Student: The target is thioredoxin from Sphingomonas: MTDLRDDEDFAALLAAAGDVPVVIDFWAPWCVPCKTMTPLAEALAADFAESTHFVKVDIDAAPELAARFGVRGVPTFLRLENGSETARLTGLTTRTRLAALFEGDAA

The starting design is a 63-residue minibinder: SNDDPYFQMYFRNPEKGIMLEIKFDDYDRTYYLYRYTKNGRERVDSSKDKDEIIAKAEKVLDQ

Here is the predicted structure of the unmutated complex.
Amino acid sequence: MTDLRDDEDFAALLAAAGDVPVVIDFWAPWCVPCKTMTPLAEALAADFAESTHFVKVDIDAAPELAARFGVRGVPTFLRLENGSETARLTGLTTRTRLAALFEGDAA
Amino acid sequence: SNDDPYFQMYFRNPEKGIMLEIKFDDYDRTYYLYRYTKNGRERVDSSKDKDEIIAKAEKVLDQ
Repeated sequence: MTDLRDDEDFAALLAAAGDVPVVIDFWAPWCVPCKTMTPLAEALAADFAESTHFVKVDIDAAPELAARFGVRGVPTFLRLENGSETARLTGLTTRTRLAALFEGDAA
Repeated sequence: SNDDPYFQMYFRNPEKGIMLEIKFDDYDRTYYLYRYTKNGRERVDSSKDKDEIIAKAEKVLDQ
């Protein structure tokens, strides 16, 4: 699982993804609940790998990417479709809610 | 929609030395905003509404 570092990485991701949805895990090394959520997201990403791209953003390492999406707190998960945000989950959450994000059913 | 008894979220502004945590307390079903200091964690705000407490956290983060 590769962390995006900057806007160039993000543009390359979008070009590669095309119509395939992207789920982004915004995290930080100091984020205790991220230690629970990131492994869960990685497992779900493997389950949905044929239909969804998964990437991570360390908000300390890529603060401009975090700001681009208005991400100020962690964990935060975004779903993008064709470059546009269609869903967002904030904070520690359940496997069921996170799986719905990968499926495209998240609120 | 309020079925998130495990809700926890962290915010940090290293330039101002601010570290915040939001955590849901299932006992009184309230979201509490905490600020971390070198002396420990202290409660600084609360709300019954998740979106409201997140907005409060972001406001504190900017101060």

How does it sit?

Tutor: The structures and binding effects here are all computed, not measured. The binder's first strand lies along target loops, with backbone hydrogen bonds from Q8 to target L92 and from Y10 to target V74. The binder's helix meets target R72. Each step alters the best design so far, the parent.

Student: Step one is F to M at position 7 and E to R at 58. Binder F7 rests on target T90 and G91, and E58 on target R72. Would you expect a looser hold?

Tutor: Yes, the predicted hold is far looser, with no reliable pose to examine. Arginine may repel R72, but the substitutions cannot be separated.

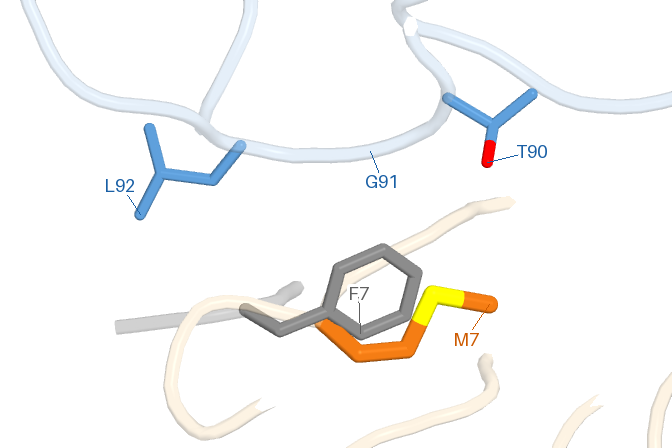
F to M at 7 near target T90, G91 and L92, with old side chains gray, new ones orange and target residues blue. These views use one predicted model apiece and draw its polar contacts as dashes; some don't hold up in repeat predictions, and the text doesn't count them.

Student: Step two is F to Y at 7 and R to E at 12, where arginine touches target W30 and pairs with target D60. Is this a poorer binder?

Tutor: No, it is predicted to be about equivalent. Y7 hydrogen-bonds to T90 and E12 to W30, perhaps offsetting repulsion between E12 and D60.

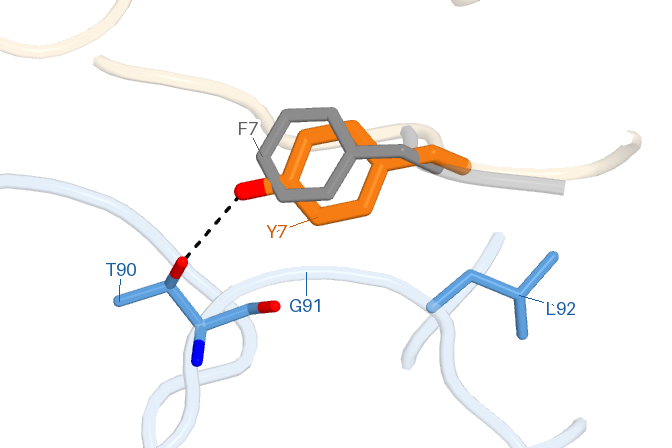
F to Y at 7 near target T90, G91 and L92.

Student: Step three is F to W at 7 and Y to W at 10, where tyrosine lies against target W30 and P33. Is binding better, or not?

Tutor: Better, the model says, and this becomes the parent. W7 hydrogen-bonds to the T90 backbone, and W10 also reaches target V32. The larger rings probably cover more nonpolar surface, though either could carry the gain.

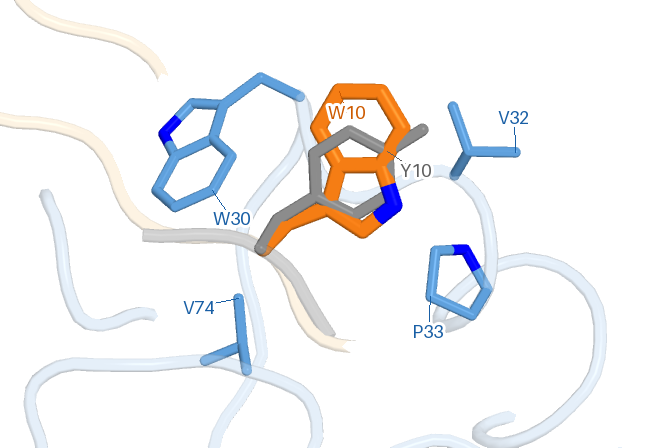
Y to W at 10 near target W30, V32, P33 and V74.

Student: Step four is M to L at 9 and F to Y at 11. M9 touches target G73, T90 and G91, and F11 touches R72 and G73. Does this sacrifice strength?

Tutor: No, predicted strength improves, and both are carried forward. L9 adds target V74, while Y11 keeps the same neighbours and binder L61 eases off R72. Leucine may fit this glycine-lined surface more snugly, but tyrosine could contribute too.

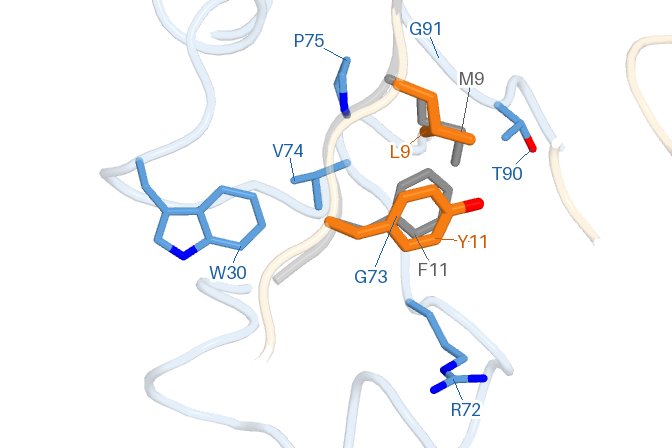
M to L at 9 and F to Y at 11 near target R72, G73, V74, T90 and G91.

Student: Step five is W to F at 7 and W to Y at 10, replacing the rings by T90 and V32. Is affinity lost?

Tutor: Yes, predicted affinity falls. F7 loses T90, Y10 loses V32, and binder M19 leaves W30. That supports the tryptophans as a pair.

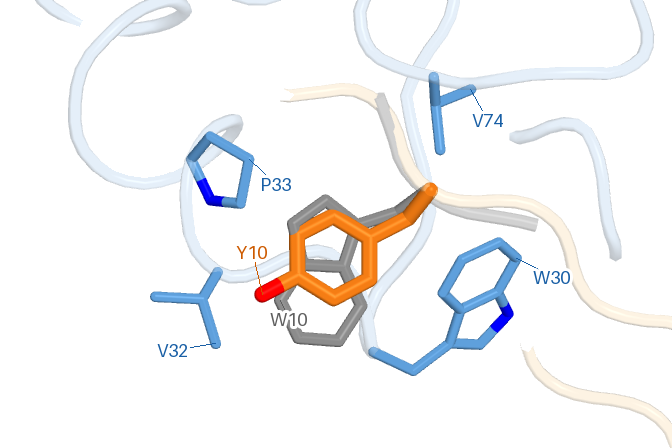
W to Y at 10 near target W30, V32, P33 and V74.

Student: Step six is I to L at 54, which grazes target T90, and D to T at 62, which forms a salt bridge with R72. Would you expect the hold to loosen?

Tutor: Yes, greatly, in the prediction. T62 only brushes R72, and L54 has no lasting target contact. Losing the charge pair is a plausible cause, though leucine might also disturb the binder's own packing.

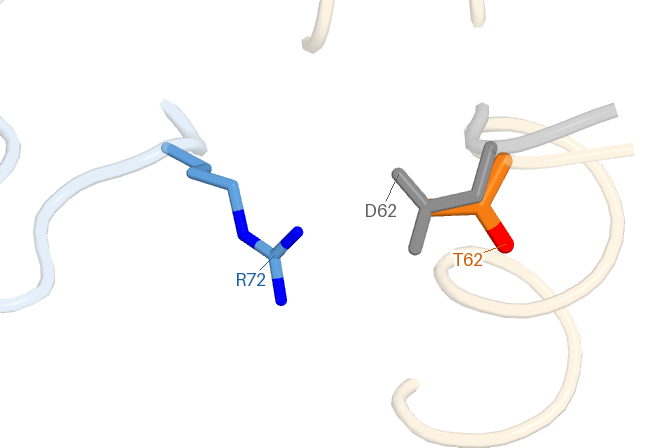
D to T at 62 near target R72.

Student: Step seven is Y to F at 6, W to N at 7 and D to M at 62. Y6 skims target L92, W7 covers T90 and G91, and D62 pairs with R72. Is this a poorer binder?

Tutor: Yes, far poorer as modelled. N7 makes a backbone hydrogen bond with L92, but F6 and M62 hardly reach the target. Losing both ring and salt bridge probably outweighs that bond.

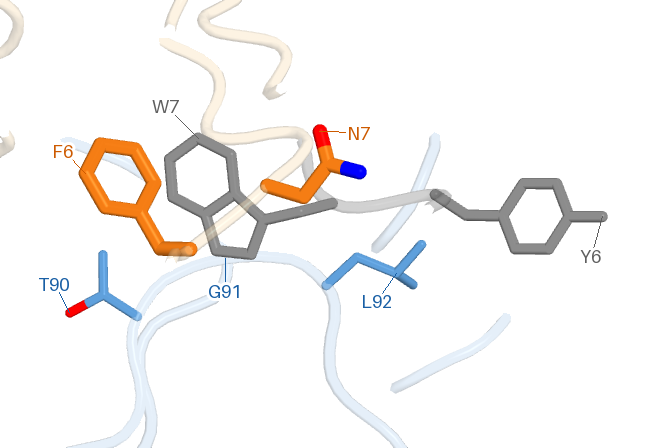
W to N at 7 and Y to F at 6 near target T90, G91 and L92.

Student: Step eight is N to G at 2, L to V at 9 and L to Y at 61. N2 grazes target R97, L9 spans G73, V74, T90 and G91, and L61 grazes R72. Is binding better?

Tutor: No, it is predicted to be much worse. Y61 leans on R72, but V9 loses T90, and binder K50 nears the similarly charged R97. Valine may be too short, though it is only one suspect.

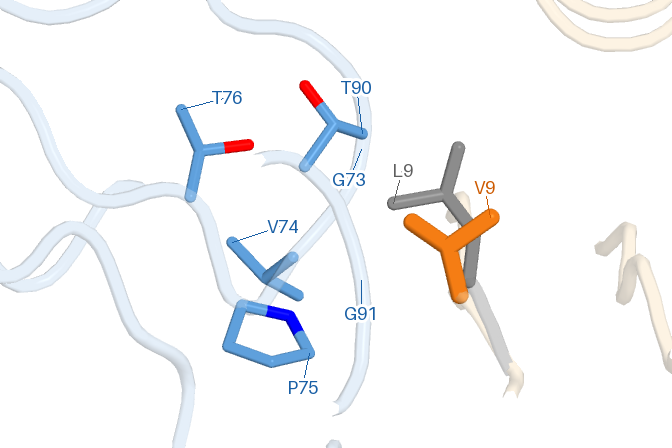
L to V at 9 near target G73, V74, T90 and G91.

Student: Step nine is Q to K at 8, whose side chain touches target P33, and L to I at 9, between the target's glycines. Is strength sacrificed?

Tutor: Yes, computed strength drops. K8 adds side-chain contact with L92, and I9 keeps leucine's partners, so contacts don't explain it. Isoleucine's branch near the backbone may fit less well.

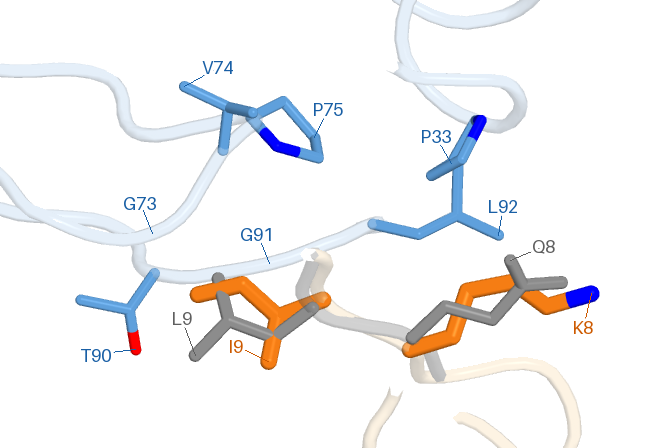
L to I at 9 and Q to K at 8 near target P33, G73, V74 and L92.

Student: Step ten is W to F at 7, over T90 and G91, and Q to R at 8, beside P33. Does the variant lose affinity?

Tutor: Yes, it is predicted to. R8 lies against L92, and binder D4 pairs with R97, but F7 keeps only G91. Phenylalanine cannot donate tryptophan's hydrogen bond, which may matter, as may the added charge.

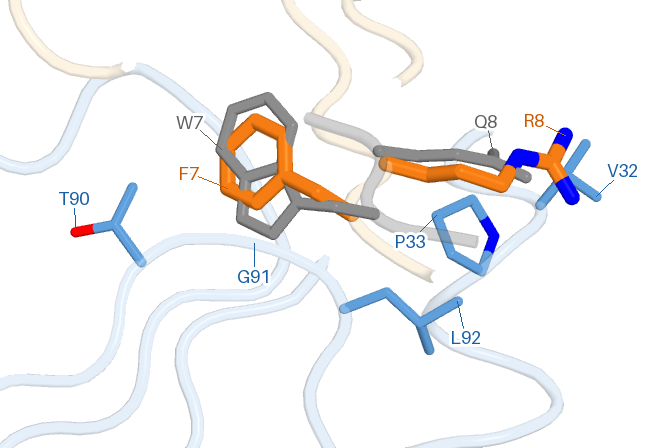
Q to R at 8 and W to F at 7 near target P33, T90, G91 and L92.

Student: Step eleven is Q to R at 8, R to E at 12 and D to T at 62, whose old residues meet P33, D60 and R72 respectively. Would you expect a looser hold?

Tutor: Yes, far looser by prediction, and no dependable pose emerges. E12 was tolerated alongside Y7, so I suspect losing D62 more, without being able to isolate it.

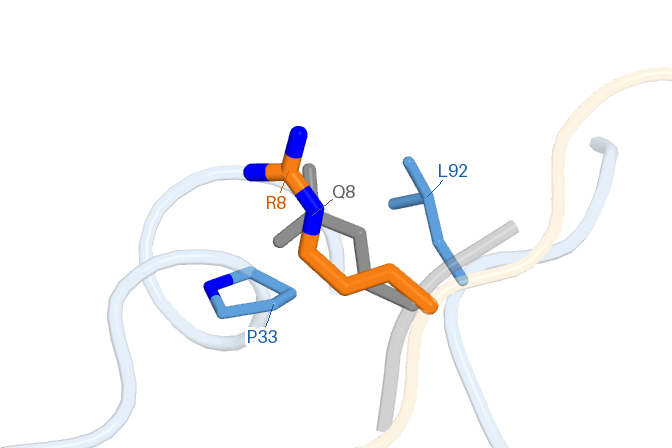
Q to R at 8 near target P33 and L92.

Student: Step twelve is R to S at 12, which meets W30 and D60, and I to D at 54, which skims T90. Is this a poorer binder?

Tutor: Yes, a much poorer one in the model. S12 keeps W30 but loses the salt bridge, and D54 makes no stable target contact. A charge replacing isoleucine might unsettle the binder's helix.

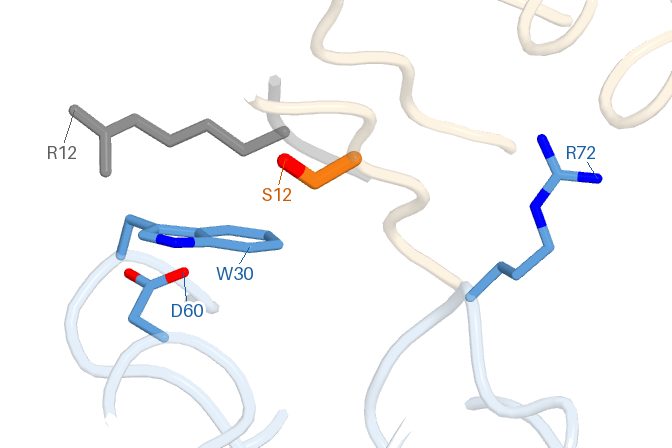
R to S at 12 near target W30, D60 and R72.

Student: Step thirteen is Y to G at 6, P to K at 14 and M to F at 19. Y6 brushes L92, P14 has no regular target contact, and M19 touches W30. Is binding better, or not?

Tutor: Better, by prediction, so this is the new parent. F19 meets W30, D4 pairs with R97 and L61 returns to R72, although R12 lets go of D60. Aromatic contact with W30 may help, or the loop substitutions may let the binder settle differently.

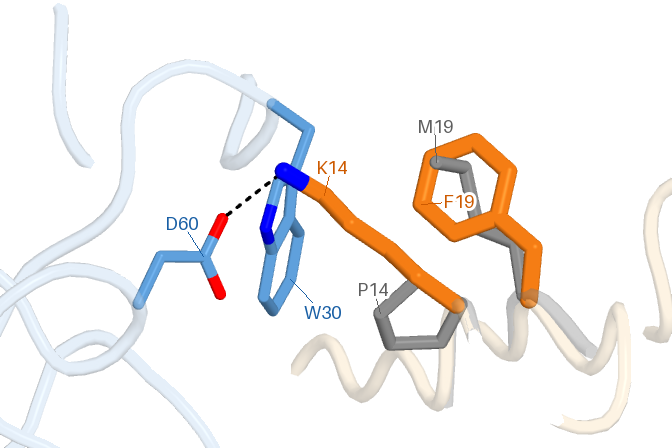
M to F at 19 and P to K at 14 near target W30 and D60.

Student: Step fourteen is W to F at 7, W to I at 10 and K to N at 14. W7 bonds to T90, W10 covers W30, V32 and P33, and K14 has no settled partner. Does this sacrifice strength?

Tutor: Yes, modelled strength declines. F7 lacks the hydrogen bond, I10 misses V32, and F19 leaves W30. Smaller side chains probably cover these patches less well.

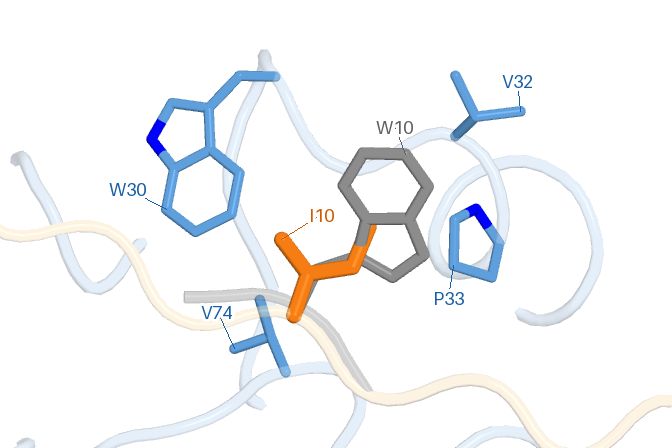
W to I at 10 near target W30, V32, P33 and V74.

Student: Step fifteen is L to F at 9, between G73 and G91, and E to Q at 58, against R72. Is affinity lost?

Tutor: Yes, expected affinity is lower. F9 keeps leucine's partners, while Q58 scarcely meets R72. Neutralizing the acid may weaken that attraction, or the ring may be too bulky.

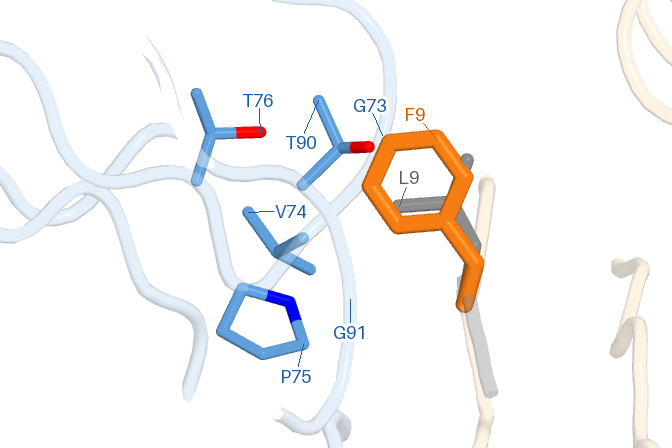
L to F at 9 near target G73, V74, T90 and G91.

Student: Step sixteen is Q to V at 8, beside P33, and R to Y at 12, against W30. Would you expect the hold to loosen?

Tutor: No, the predicted hold is about unchanged, and the parent stays. V8 touches P33 and L92, Y12 keeps W30, and W10 reaches target C31. The backbone bond at 8 survives, which may explain the tolerance.

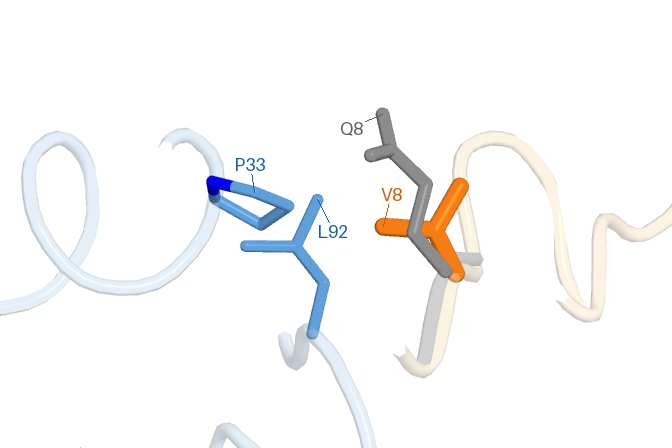
Q to V at 8 near target P33 and L92.

Student: Step seventeen is D to E at 4, which pairs with R97, and L to K at 9, which touches G73, V74, T90 and G91. Is this a poorer binder?

Tutor: Yes, far poorer in the prediction. E4 keeps the salt bridge, while K9 hydrogen-bonds to T90 but loses V74. Partly burying a charge there is the likelier cost.

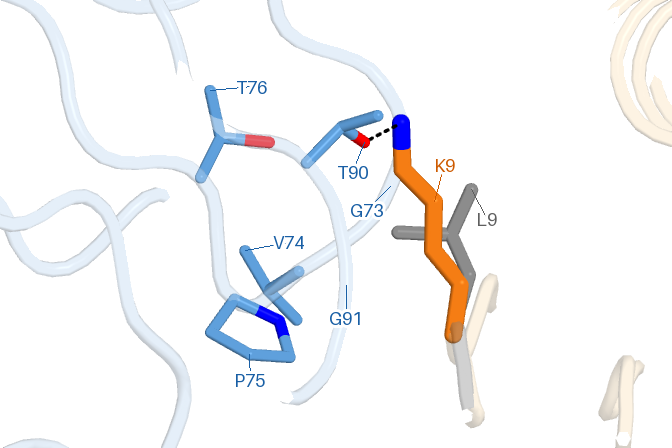
L to K at 9 near target G73, V74, T90 and G91.

Student: Which design is best overall?

Tutor: The one from step thirteen, predicted to bind far better than the start, with a confidently modelled interface: SNDDPGWQLWYRNKEKGIFLEIKFDDYDRTYYLYRYTKNGRERVDSSKDKDEIIAKAEKVLDQ

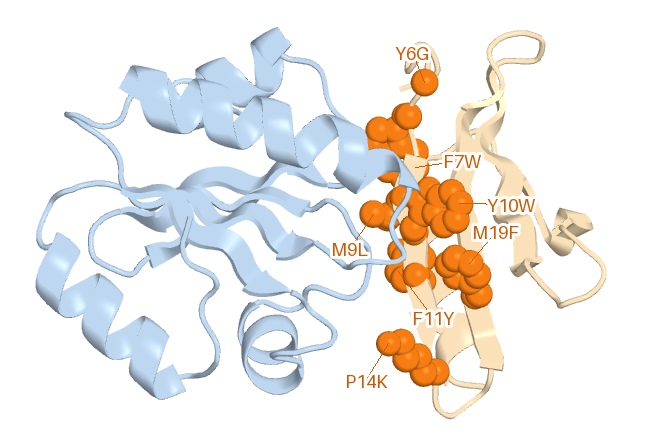
The final complex, with the target pale blue, the binder pale orange and side chains that differ from the start as orange spheres.

Student: What does this target want from a binder?

Tutor: The predictions favor a strand with backbone bonds from binder positions 8 and 10 to target L92 and V74. They favor tryptophan at 7 by T90, leucine at 9 between the glycines, and tryptophan at 10 over W30, V32 and P33. The best design also has aromatics at 11 and 19, acids at 58 and 62 facing R72, and D4 facing R97. Positions 8 and 12 seem more flexible.

They argue against shrinking the tryptophans, replacing L9, removing the acids near R72 or disturbing I54. Because substitutions always come in groups, each single-position preference remains an inference.